# Reading the interface of a minibinder for a Thermoprotei JAB domain protein

The starting design is a 91-residue minibinder that meets its target, a JAB domain-containing protein from Thermoprotei, mainly through its first strand and first helix. The structures and outcomes here are computational, so every change in binding is predicted rather than measured.

Target sequence: MYEQKLLTTKATKWIALAGSIISSIENAHEILSINNVYVDSVFYQYDEWIPGSEIVISVREYEGKIKDFKELLNIDESLAKPILTSRASPNATYYWKTLYSRVLEIFFNNIVDYLKSKTIITNSKRTEYMLIVSKRGEGVILQGDVNKIRIPRVKAWLMAHTHPSPYSFFSAKDIETTRDLFANQGLLSAVVTSISTCVLYRCSDMDVSDYENLIIVERKLAKGKIGDALKVMGKLKNVKLIVKGLPGL

Starting binder: MSEFEYKIRLTPDEFVDSIKISSGDDEHREFIIAIVERLLRQLEALMNFFKDNPEIRQQILEAYEELAEILEKIENGDDFSNLSLYVKIKL

Predicted starting complex, target first:
């Protein structure tokens, strides 16, 4: 069916910590109306960040008790030891929503090249490689036939996979997987080819309207209507599309 | 199109947990499962908020159990049209 390998790196742990912080704050916003959360600058300094180290999280302008937020904060201690404060902190200077775009940067700077290195094999043998970043920060590589990779109800932060050239965009099946990834608070889905990388990523908590639009995108792609699919993608509020590679494809 | 609404909110005066599914379009089943699973995790955290108040904690537990039964029905492929849950707890 497929081969499974582990590729747990600093980057996969970073993604998992970012996802854990983002999802905890999304939950806290929903339940407690918390929004003014600032995250330690050391976490944004990727090269200086050490997995399992302390990170300061500052919750400001919240009239409730910080211990209520602590109960919603779900961070594996192997990823970080959060230090919560209700006061401004010189260490915690980055507004938490900037983590969504920082995840995109870490993907491009520290993750995508592995999959790009596999595109030669995907082009010649039609074997897809898929990277999954688990909720605990494990990197899992799946390798196999395109139609035989089965991952029901994926609970992950990130999924990225290779396509053979010239199939440089999401398939209808890729969109189905992506919308379920995002419904489970996942962050980023990508298709990687030798010439381009297409990424769908969250920029806010996903709502039902974005899920419905992704169903429409899936239907348009299933009918080969890529232009119509792109128009519907333009209506997404909490999900963004980015394409990097050859601009004149 | 499925009409699906939900709310979970804690204020100083009350806790509200509600879910309403007006029509069951099977295309939305996985989204509804993901959201109900998220709500269950939030209710678990809320039980820890009120660990020192057994009366409130017990009411949250009852809401949790009711929502877990709804999730089981949805996961088993049952029709989820016209499912609703409404819980309001005075604090």
């Amino acid at each position: 069916m497929y081969e499974q390998k582990l590729l747990t790196t600093k980057a996969t742990k970073w993604i998992a910590l970012a996802g854990s912080i983002i999802s905890s704050i999304e939950n806290a916003h929903e339940i407690l109306s918390i929004n003014n959360v600032y995250v330690d600058s050391v976490f944004y300094q990727y090269d200086e960040w050490i997995p399992g180290s302390e990170i300061v999280i500052s919750v400001r302008e919240y009239e409730g008790k910080i211990k209520d937020f602590k109960e919603l904060l779900n961070i594996d201690e192997s990823l970080a030891k959060p230090i919560l404060t209700s006061r401004a902190s010189p260490n915690a200077t980055y507004y938490w929503k900037t983590l969504y775009s920082r995840v995109l940067e870490i993907f491009f700077n520290n993750i995508v090249d592995y999959l790009k290195s596999k595109t030669i094999i995907t082009n010649s043998k039609r074997t897809e490689y898929m990277l999954i970043v688990s909720k605990r920060g494990e990197g899992v590589i799946l390798q196999g036939d395109v139609n035989k990779i089965r991952i029901p109800r994926v609970k992950a932060w990130l999924m990225a996979h290779t396509h053979p050239s010239p199939y440089s965009f999401f398939s209808a099946k890729d969109i189905e997987t992506t919308r379920d990834l995002f419904a489970n608070q996942g962050l980023l889905s990508a298709v990687v080819t030798s010439i381009s990388t297409c990424v769908l990523y969250r920029c806010s908590d996903m709502d039902v309207s974005d899920y419905e639009n992704l169903i429409i995108v899936e239907r348009k792609l299933a009918k080969g209507k890529i232009g119509d699919a792109l128009k519907v993608m333009g209506k997404l509020k909490n999900v963004k599309l980015i394409v990097k590679g050859l601009p004149g494809l | 199109m499925s009409e699906f609404e939900y709310k979970i909110r804690l204020t100083p005066d009350e806790f509200v947990d509600s879910i309403k599914i007006s029509s069951g379009d099977d295309e939305h089943r996985e989204f509804i499962i993901a959201i109900v699973e998220r709500l269950l995790r939030q209710l678990e955290a809320l039980m820890n908020f009120f660990k020192d108040n057994p009366e409130i904690r017990q009411q949250i537990l009852e809401a949790y159990e009711e929502l877990a039964e709804i999730l089981e029905k949805i996961e088993n492929g049952d029709d989820f049209s016209n499912l609703s849950l409404y819980v309001k707890i005075k604090l």

On the binder's strand, Tyr6, Ile8, Arg9 and Leu10 run along target residues Glu30 to Ser33. On its helix, Phe31 rests against target Ala183, Asp207, Val208 and Tyr211, while Phe49 reaches target Leu32, Asp68, Glu71 and Leu72. The binder's helix also carries salt bridges from Glu27, Glu30, Glu37 and Arg38.

Each variant is compared with the baseline, meaning the best design so far. Mutations are always in the binder, and target residues are labeled as such.

## 1. Positions 9, 30 and 31

Arg9 to Lys, Glu30 to Pro and Phe31 to Trp are together favored by the calculation and become the baseline. The larger Trp31 keeps the phenylalanine's contacts and adds target Met206. Lys9 preserves the hydrogen bonds to target Ser33 and the target Glu30 backbone. Pro30 gives up a salt bridge with target Arg153, and Phe49 loses target Leu32. Extra aromatic surface may outweigh those losses, though no mutation is isolated.

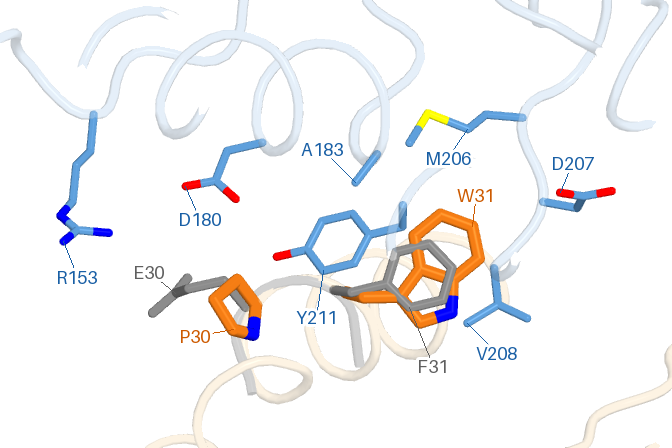
Phe31 to Trp and Glu30 to Pro, with old side chains gray, new ones orange, and target residues including Arg153, Met206 and Tyr211 blue. Each close-up shows one of several predicted models, with close polar atoms joined by dashes; the discussion ignores those that don't recur across predictions.

## 2. Positions 10, 27 and 37

With Leu10 to Glu, Glu27 to Asn and Glu37 to Met, the design comes out far behind in the prediction. It cannot be placed reliably on the target. The mutations put a charge where Leu10 met hydrophobic target Leu32, and remove the acids paired with target Arg219 and Lys155. Several causes are therefore plausible.

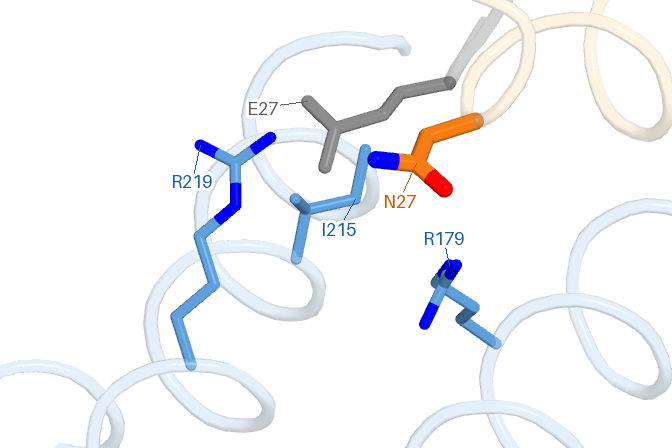
Glu27 to Asn, with target Arg179, Ile215 and Arg219.

## 3. Positions 10, 30 and 37

Leu10 to Val, Pro30 to Ser and Glu37 to Asp are strongly disfavored by the calculation. Val10 touches target Ile31 but loses the backbone hydrogen bond to it and the contact with target Leu32. Lys9 also lets go of target Ser33. Ser30 remains marginal, while Asp37 loses the bridge to target Lys155, presumably because it is shorter. Even these conservative swaps at 10 and 37 fail to preserve the contacts.

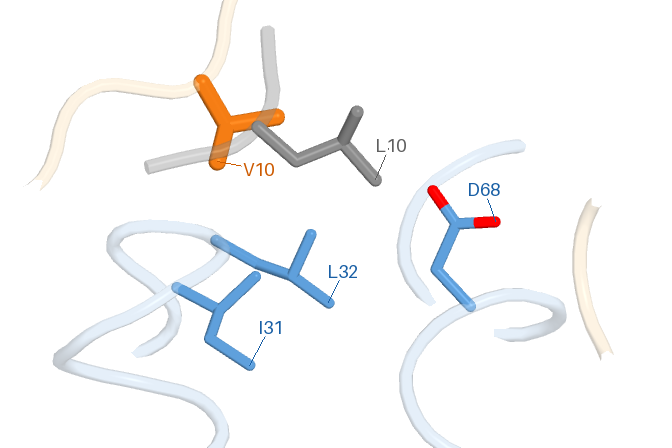
Leu10 to Val, with target Ile31, Leu32 and Asp68.

## 4. Positions 6, 12 and 37

Combining Tyr6 to Trp, Pro12 to Val and Glu37 to Val leaves the design far behind in the prediction. The binder adopts a different pose: Trp6 sits against target Val208 and Val37 against target Tyr211. Their former polar links to target Glu30 and Lys155 are gone, and may have helped set the orientation. Loop position 12 has no stable contact either way.

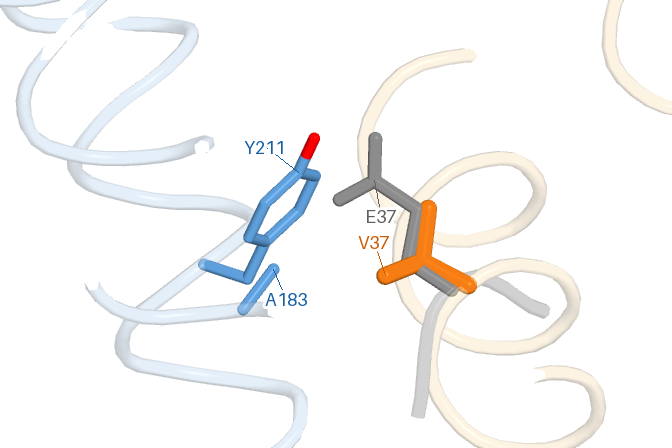
Glu37 to Val, with target Ala183 and Tyr211 and the old binder overlaid on the new pose.

## 5. Positions 27, 38 and 45

The trio Glu27 to Leu, Arg38 to Trp and Ala45 to Leu is heavily disfavored by the calculation. No dependable binding pose emerges. Arg38 had bridged target Glu30 and Asp205 and hydrogen-bonded to target Asn27, a network that neutral tryptophan is unlikely to reproduce. The other mutations remove a salt bridge and add bulk near target Leu72, so they may contribute.

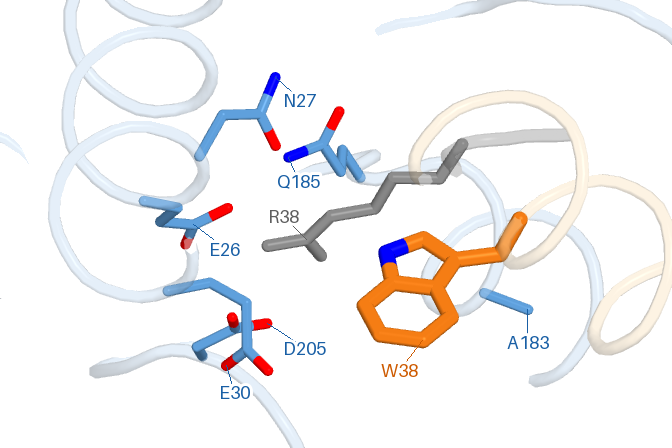
Arg38 to Trp, with target residues including Asn27, Glu30 and Asp205.

## 6. Position 27

Glu27 to Ala comes out about level in the prediction, so the baseline stays. Ala27 loses the salt bridge to target Arg219, still touches target Ile215, and hydrogen-bonds through its backbone to target Tyr211. Either the bridge is worth little or the new bond compensates.

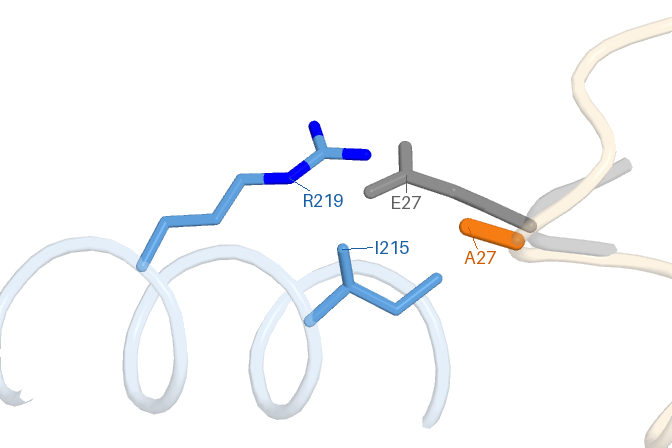
Glu27 to Ala, with target Ile215 and Arg219.

## 7. Positions 10, 12 and 27

Leu10 to Gln, Pro12 to Ser and Glu27 to Leu put the design far behind in the prediction. Leu27 makes the same contacts as the tolerated alanine, and Ser12 has no lasting partner. Polar Gln10, however, only grazes target Ile31 and Leu32, and both its backbone bond and Lys9's bond to target Ser33 disappear. A loosened strand is the likeliest explanation.

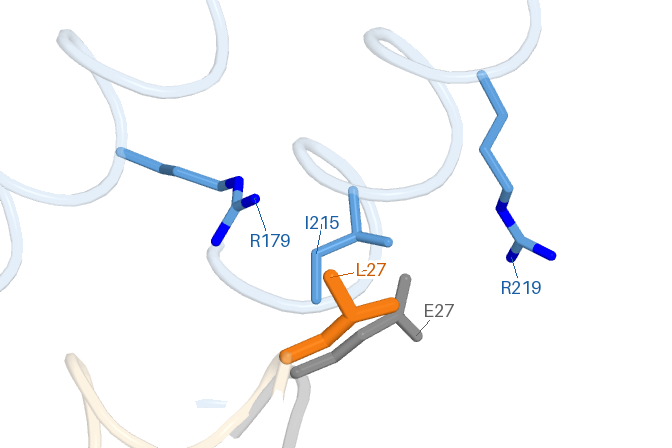
Glu27 to Leu, with target Arg179, Ile215 and Arg219.

## 8. Positions 9, 10 and 46

Lys9 to Phe, Leu10 to Tyr and Leu46 to Phe form a set that the calculation strongly disfavors. Tyr10 retains the backbone bond and Phe46 gains target Ile31, but Phe9 loses the hydrogen bonds to target Glu30 and Ser33. Binder Gln42 also parts from target Asn27. The added rings apparently cannot replace those polar contacts.

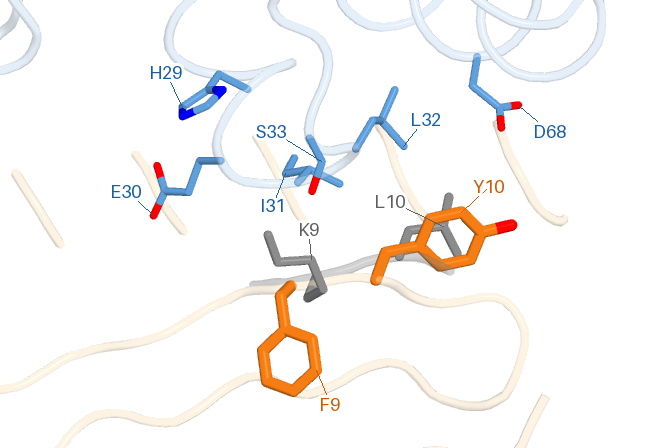
Leu10 to Tyr and Lys9 to Phe, with target His29 through Ser33 and Asp68.

## 9. Positions 31, 38 and 49

After Trp31 to Ala, Arg38 to Leu and Phe49 to His, the design falls far behind in the prediction. Its placement is uncertain. The mutations strip the ring beside target Tyr211, remove the charge facing target Glu30 and Asp205, and put a more polar side chain beside target Leu72. Any of these could matter.

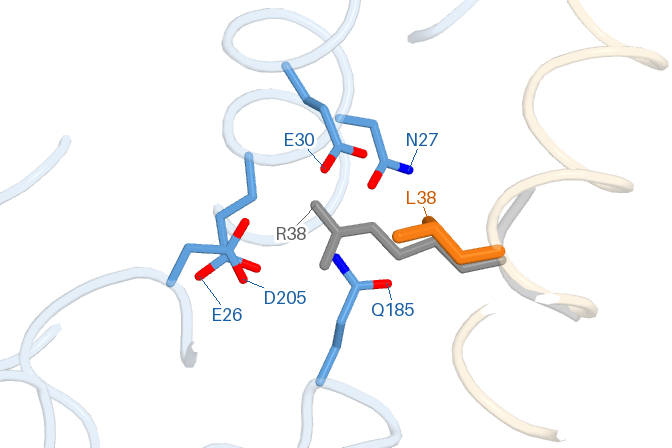
Arg38 to Leu, overlaid on the earlier design's pose, with target residues including Asn27, Glu30 and Asp205.

## 10. Position 49

Phe49 to Ile comes out ahead in the prediction and is carried forward. Ile49 stays against target Asp68 and Glu71 but no longer reaches target Leu72. A smaller aliphatic side chain may fit this target helix more comfortably, although the contacts alone do not explain the gain.

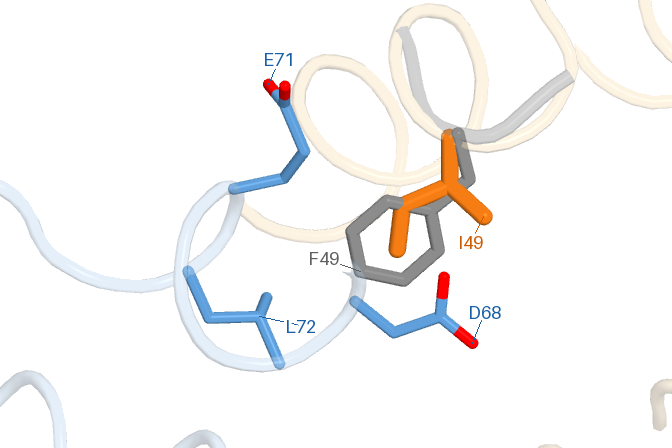
Phe49 to Ile, with target Asp68, Glu71 and Leu72.

## 11. Position 31

Trp31 to Tyr is neither favored nor disfavored by the calculation, and tryptophan stays. Tyr31 keeps target Met206, Asp207, Val208 and Tyr211, trading contact with target Ala183 for a hydrogen bond to the target Val208 backbone. Binder Ile33 loses target Arg153. This patch seems to accept either ring.

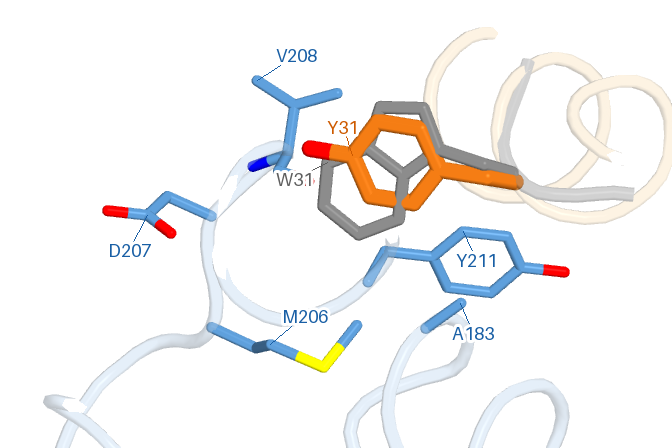
Trp31 to Tyr, with target Ala183, Met206, Asp207, Val208 and Tyr211.

## 12. Position 25

Asp25 to Glu leaves the prediction essentially unchanged and is not kept. This loop position makes no persistent target contact with either acid, and the charge is the same.

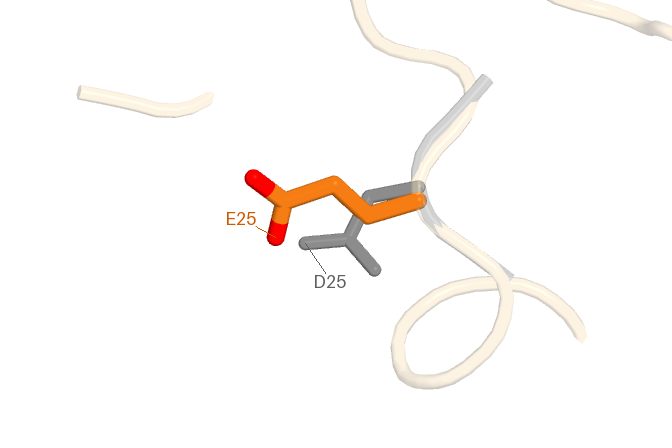
Asp25 to Glu, with no target residue near enough to draw.

## 13. Positions 2, 46 and 82

Ser2 to Thr, Leu46 to Val and Asn82 to Gly are favored by the calculation, giving a new baseline. Val46 meets target Ile31, where leucine had no stable contact. Nearby, Ile49 gains target Leu72 and binder Lys51 bridges to target Glu71, although Ile8 loses target Glu30. Thr2 only brushes target Glu212, and Gly82 makes no regular contact. The helix end may seat better, but the credit belongs to the set.

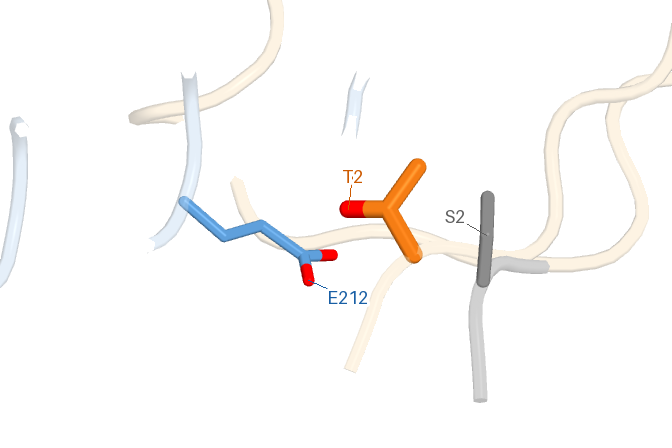
Ser2 to Thr, with target Glu212 and the old binder overlaid on the new pose.

## 14. Positions 8, 27 and 28

Together, Ile8 to Pro, Glu27 to Ala and His28 to Val come out behind in the prediction. Pro8 touches target Glu30 and Ile31, and Ala27 swaps its salt bridge for a backbone bond to target Arg179. Val28 cannot keep histidine's hydrogen bond to target Glu212, and Ile49 loses target Leu72. Since Ala27 was tolerated earlier, suspicion falls on the other two.

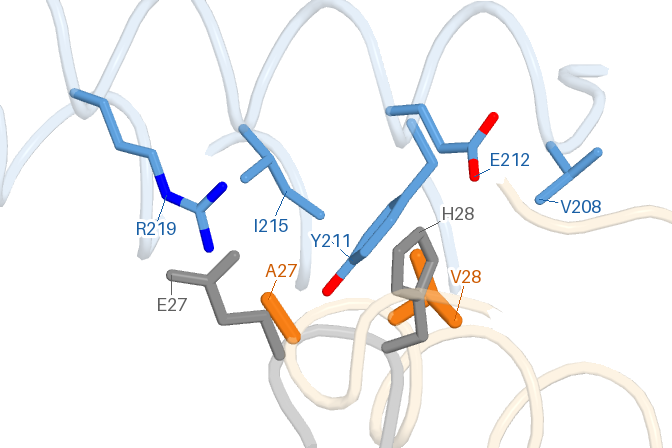
Glu27 to Ala and His28 to Val, with target residues including Glu212, Ile215 and Arg219.

## 15. Positions 10, 30 and 45

Leu10 to Phe, Pro30 to Gly and Ala45 to Ile are sharply disfavored by the calculation. Phe10 keeps its backbone bond and extends to target Asp68, Ile45 adds target Glu71, and Gly30 stays peripheral. Yet Ile49 loses target Leu72, and the bridges from binder Lys51 to target Glu71 and binder Glu75 to target Arg153 break. The added bulk may displace neighboring contacts.

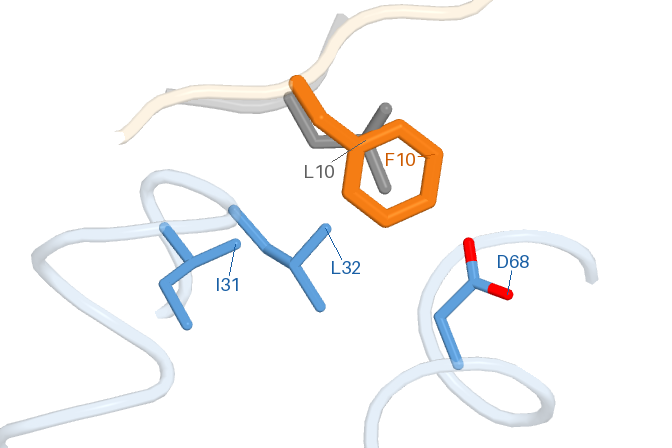
Leu10 to Phe, with target Ile31, Leu32 and Asp68.

## 16. Position 8

On its own, Ile8 to Pro is disfavored by the calculation. Pro8 still touches target Ile31, but Val46 loses that residue and Gln42 loses target Asn27. Proline has no backbone NH and suits strands poorly, so it may distort the local structure. This could also account for variant 14.

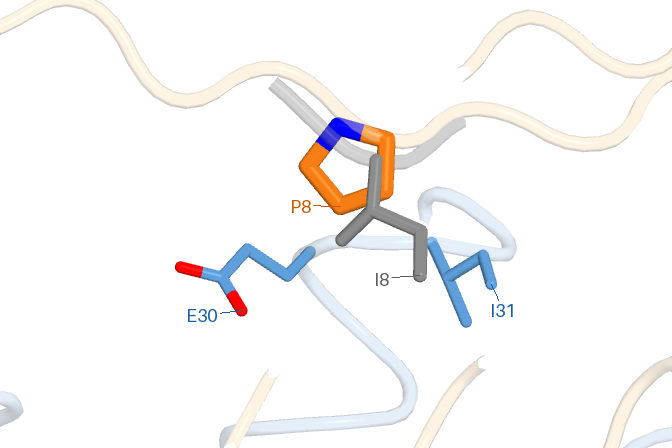
Ile8 to Pro, with target Glu30 and Ile31.

## 17. Positions 38, 46 and 48

Arg38 to Asn, Val46 to Leu and Asn48 to Gly land far behind in the prediction. The model finds no trustworthy pose. Earlier baselines accommodated Leu46, and Asn48 only skimmed target Glu71, though glycine could weaken the helix. The main suspect is Asn38, which is short and uncharged and so unlikely to replace the bridges to target Glu30 and Asp205.

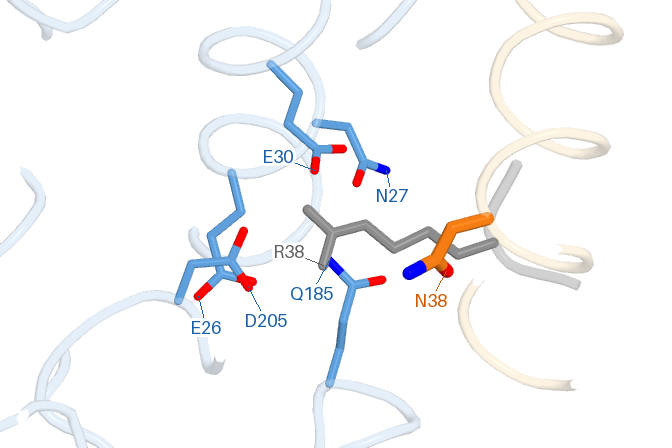
Arg38 to Asn, overlaid on the earlier design's pose, with target residues including Asn27, Glu30 and Asp205.

## The resulting design and what the target wants

The best design is variant 13, which also inherits the mutations of variants 1 and 10. It comes out far ahead of the start in the prediction, with a confidently modeled interface.

Final binder: MTEFEYKIKLTPDEFVDSIKISSGDDEHRPWIIAIVERLLRQLEAVMNIFKDNPEIRQQILEAYEELAEILEKIENGDDFSGLSLYVKIKL

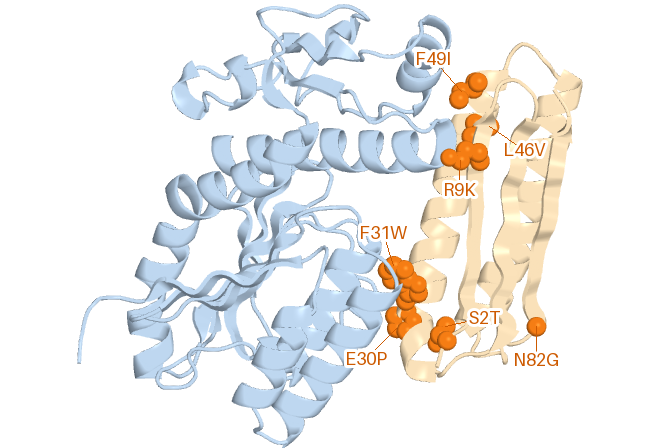
The final complex, with the target pale blue, the binder pale orange, and side chains that differ from the start as orange spheres.

The predictions favor a binder strand held along target Glu30 to Ser33, with Tyr6, Ile8, a hydrogen-bonding residue such as Lys9, and Leu10 against target Leu32. On the helix, they favor Trp or Tyr at 31 for the patch around target Met206 and Tyr211, Arg38 for target Glu30 and Asp205, and Glu37 for target Lys155. Gln42 adds hydrogen bonds to target Asn27 and Glu30. Every variant replacing Leu10, Glu37 or Arg38 falls far behind, though each carries other mutations too.

Toward the helix end, the predictions prefer modest hydrophobic side chains: Ala45 and Ile49 near target Leu72, and Val46 by target Ile31. Position 27 can do without its charge, and position 25 takes either acid. The predictions argue against proline at 8 and, less directly, against polar or aromatic residues at 10, extra bulk at 45, and losing the charge at 38.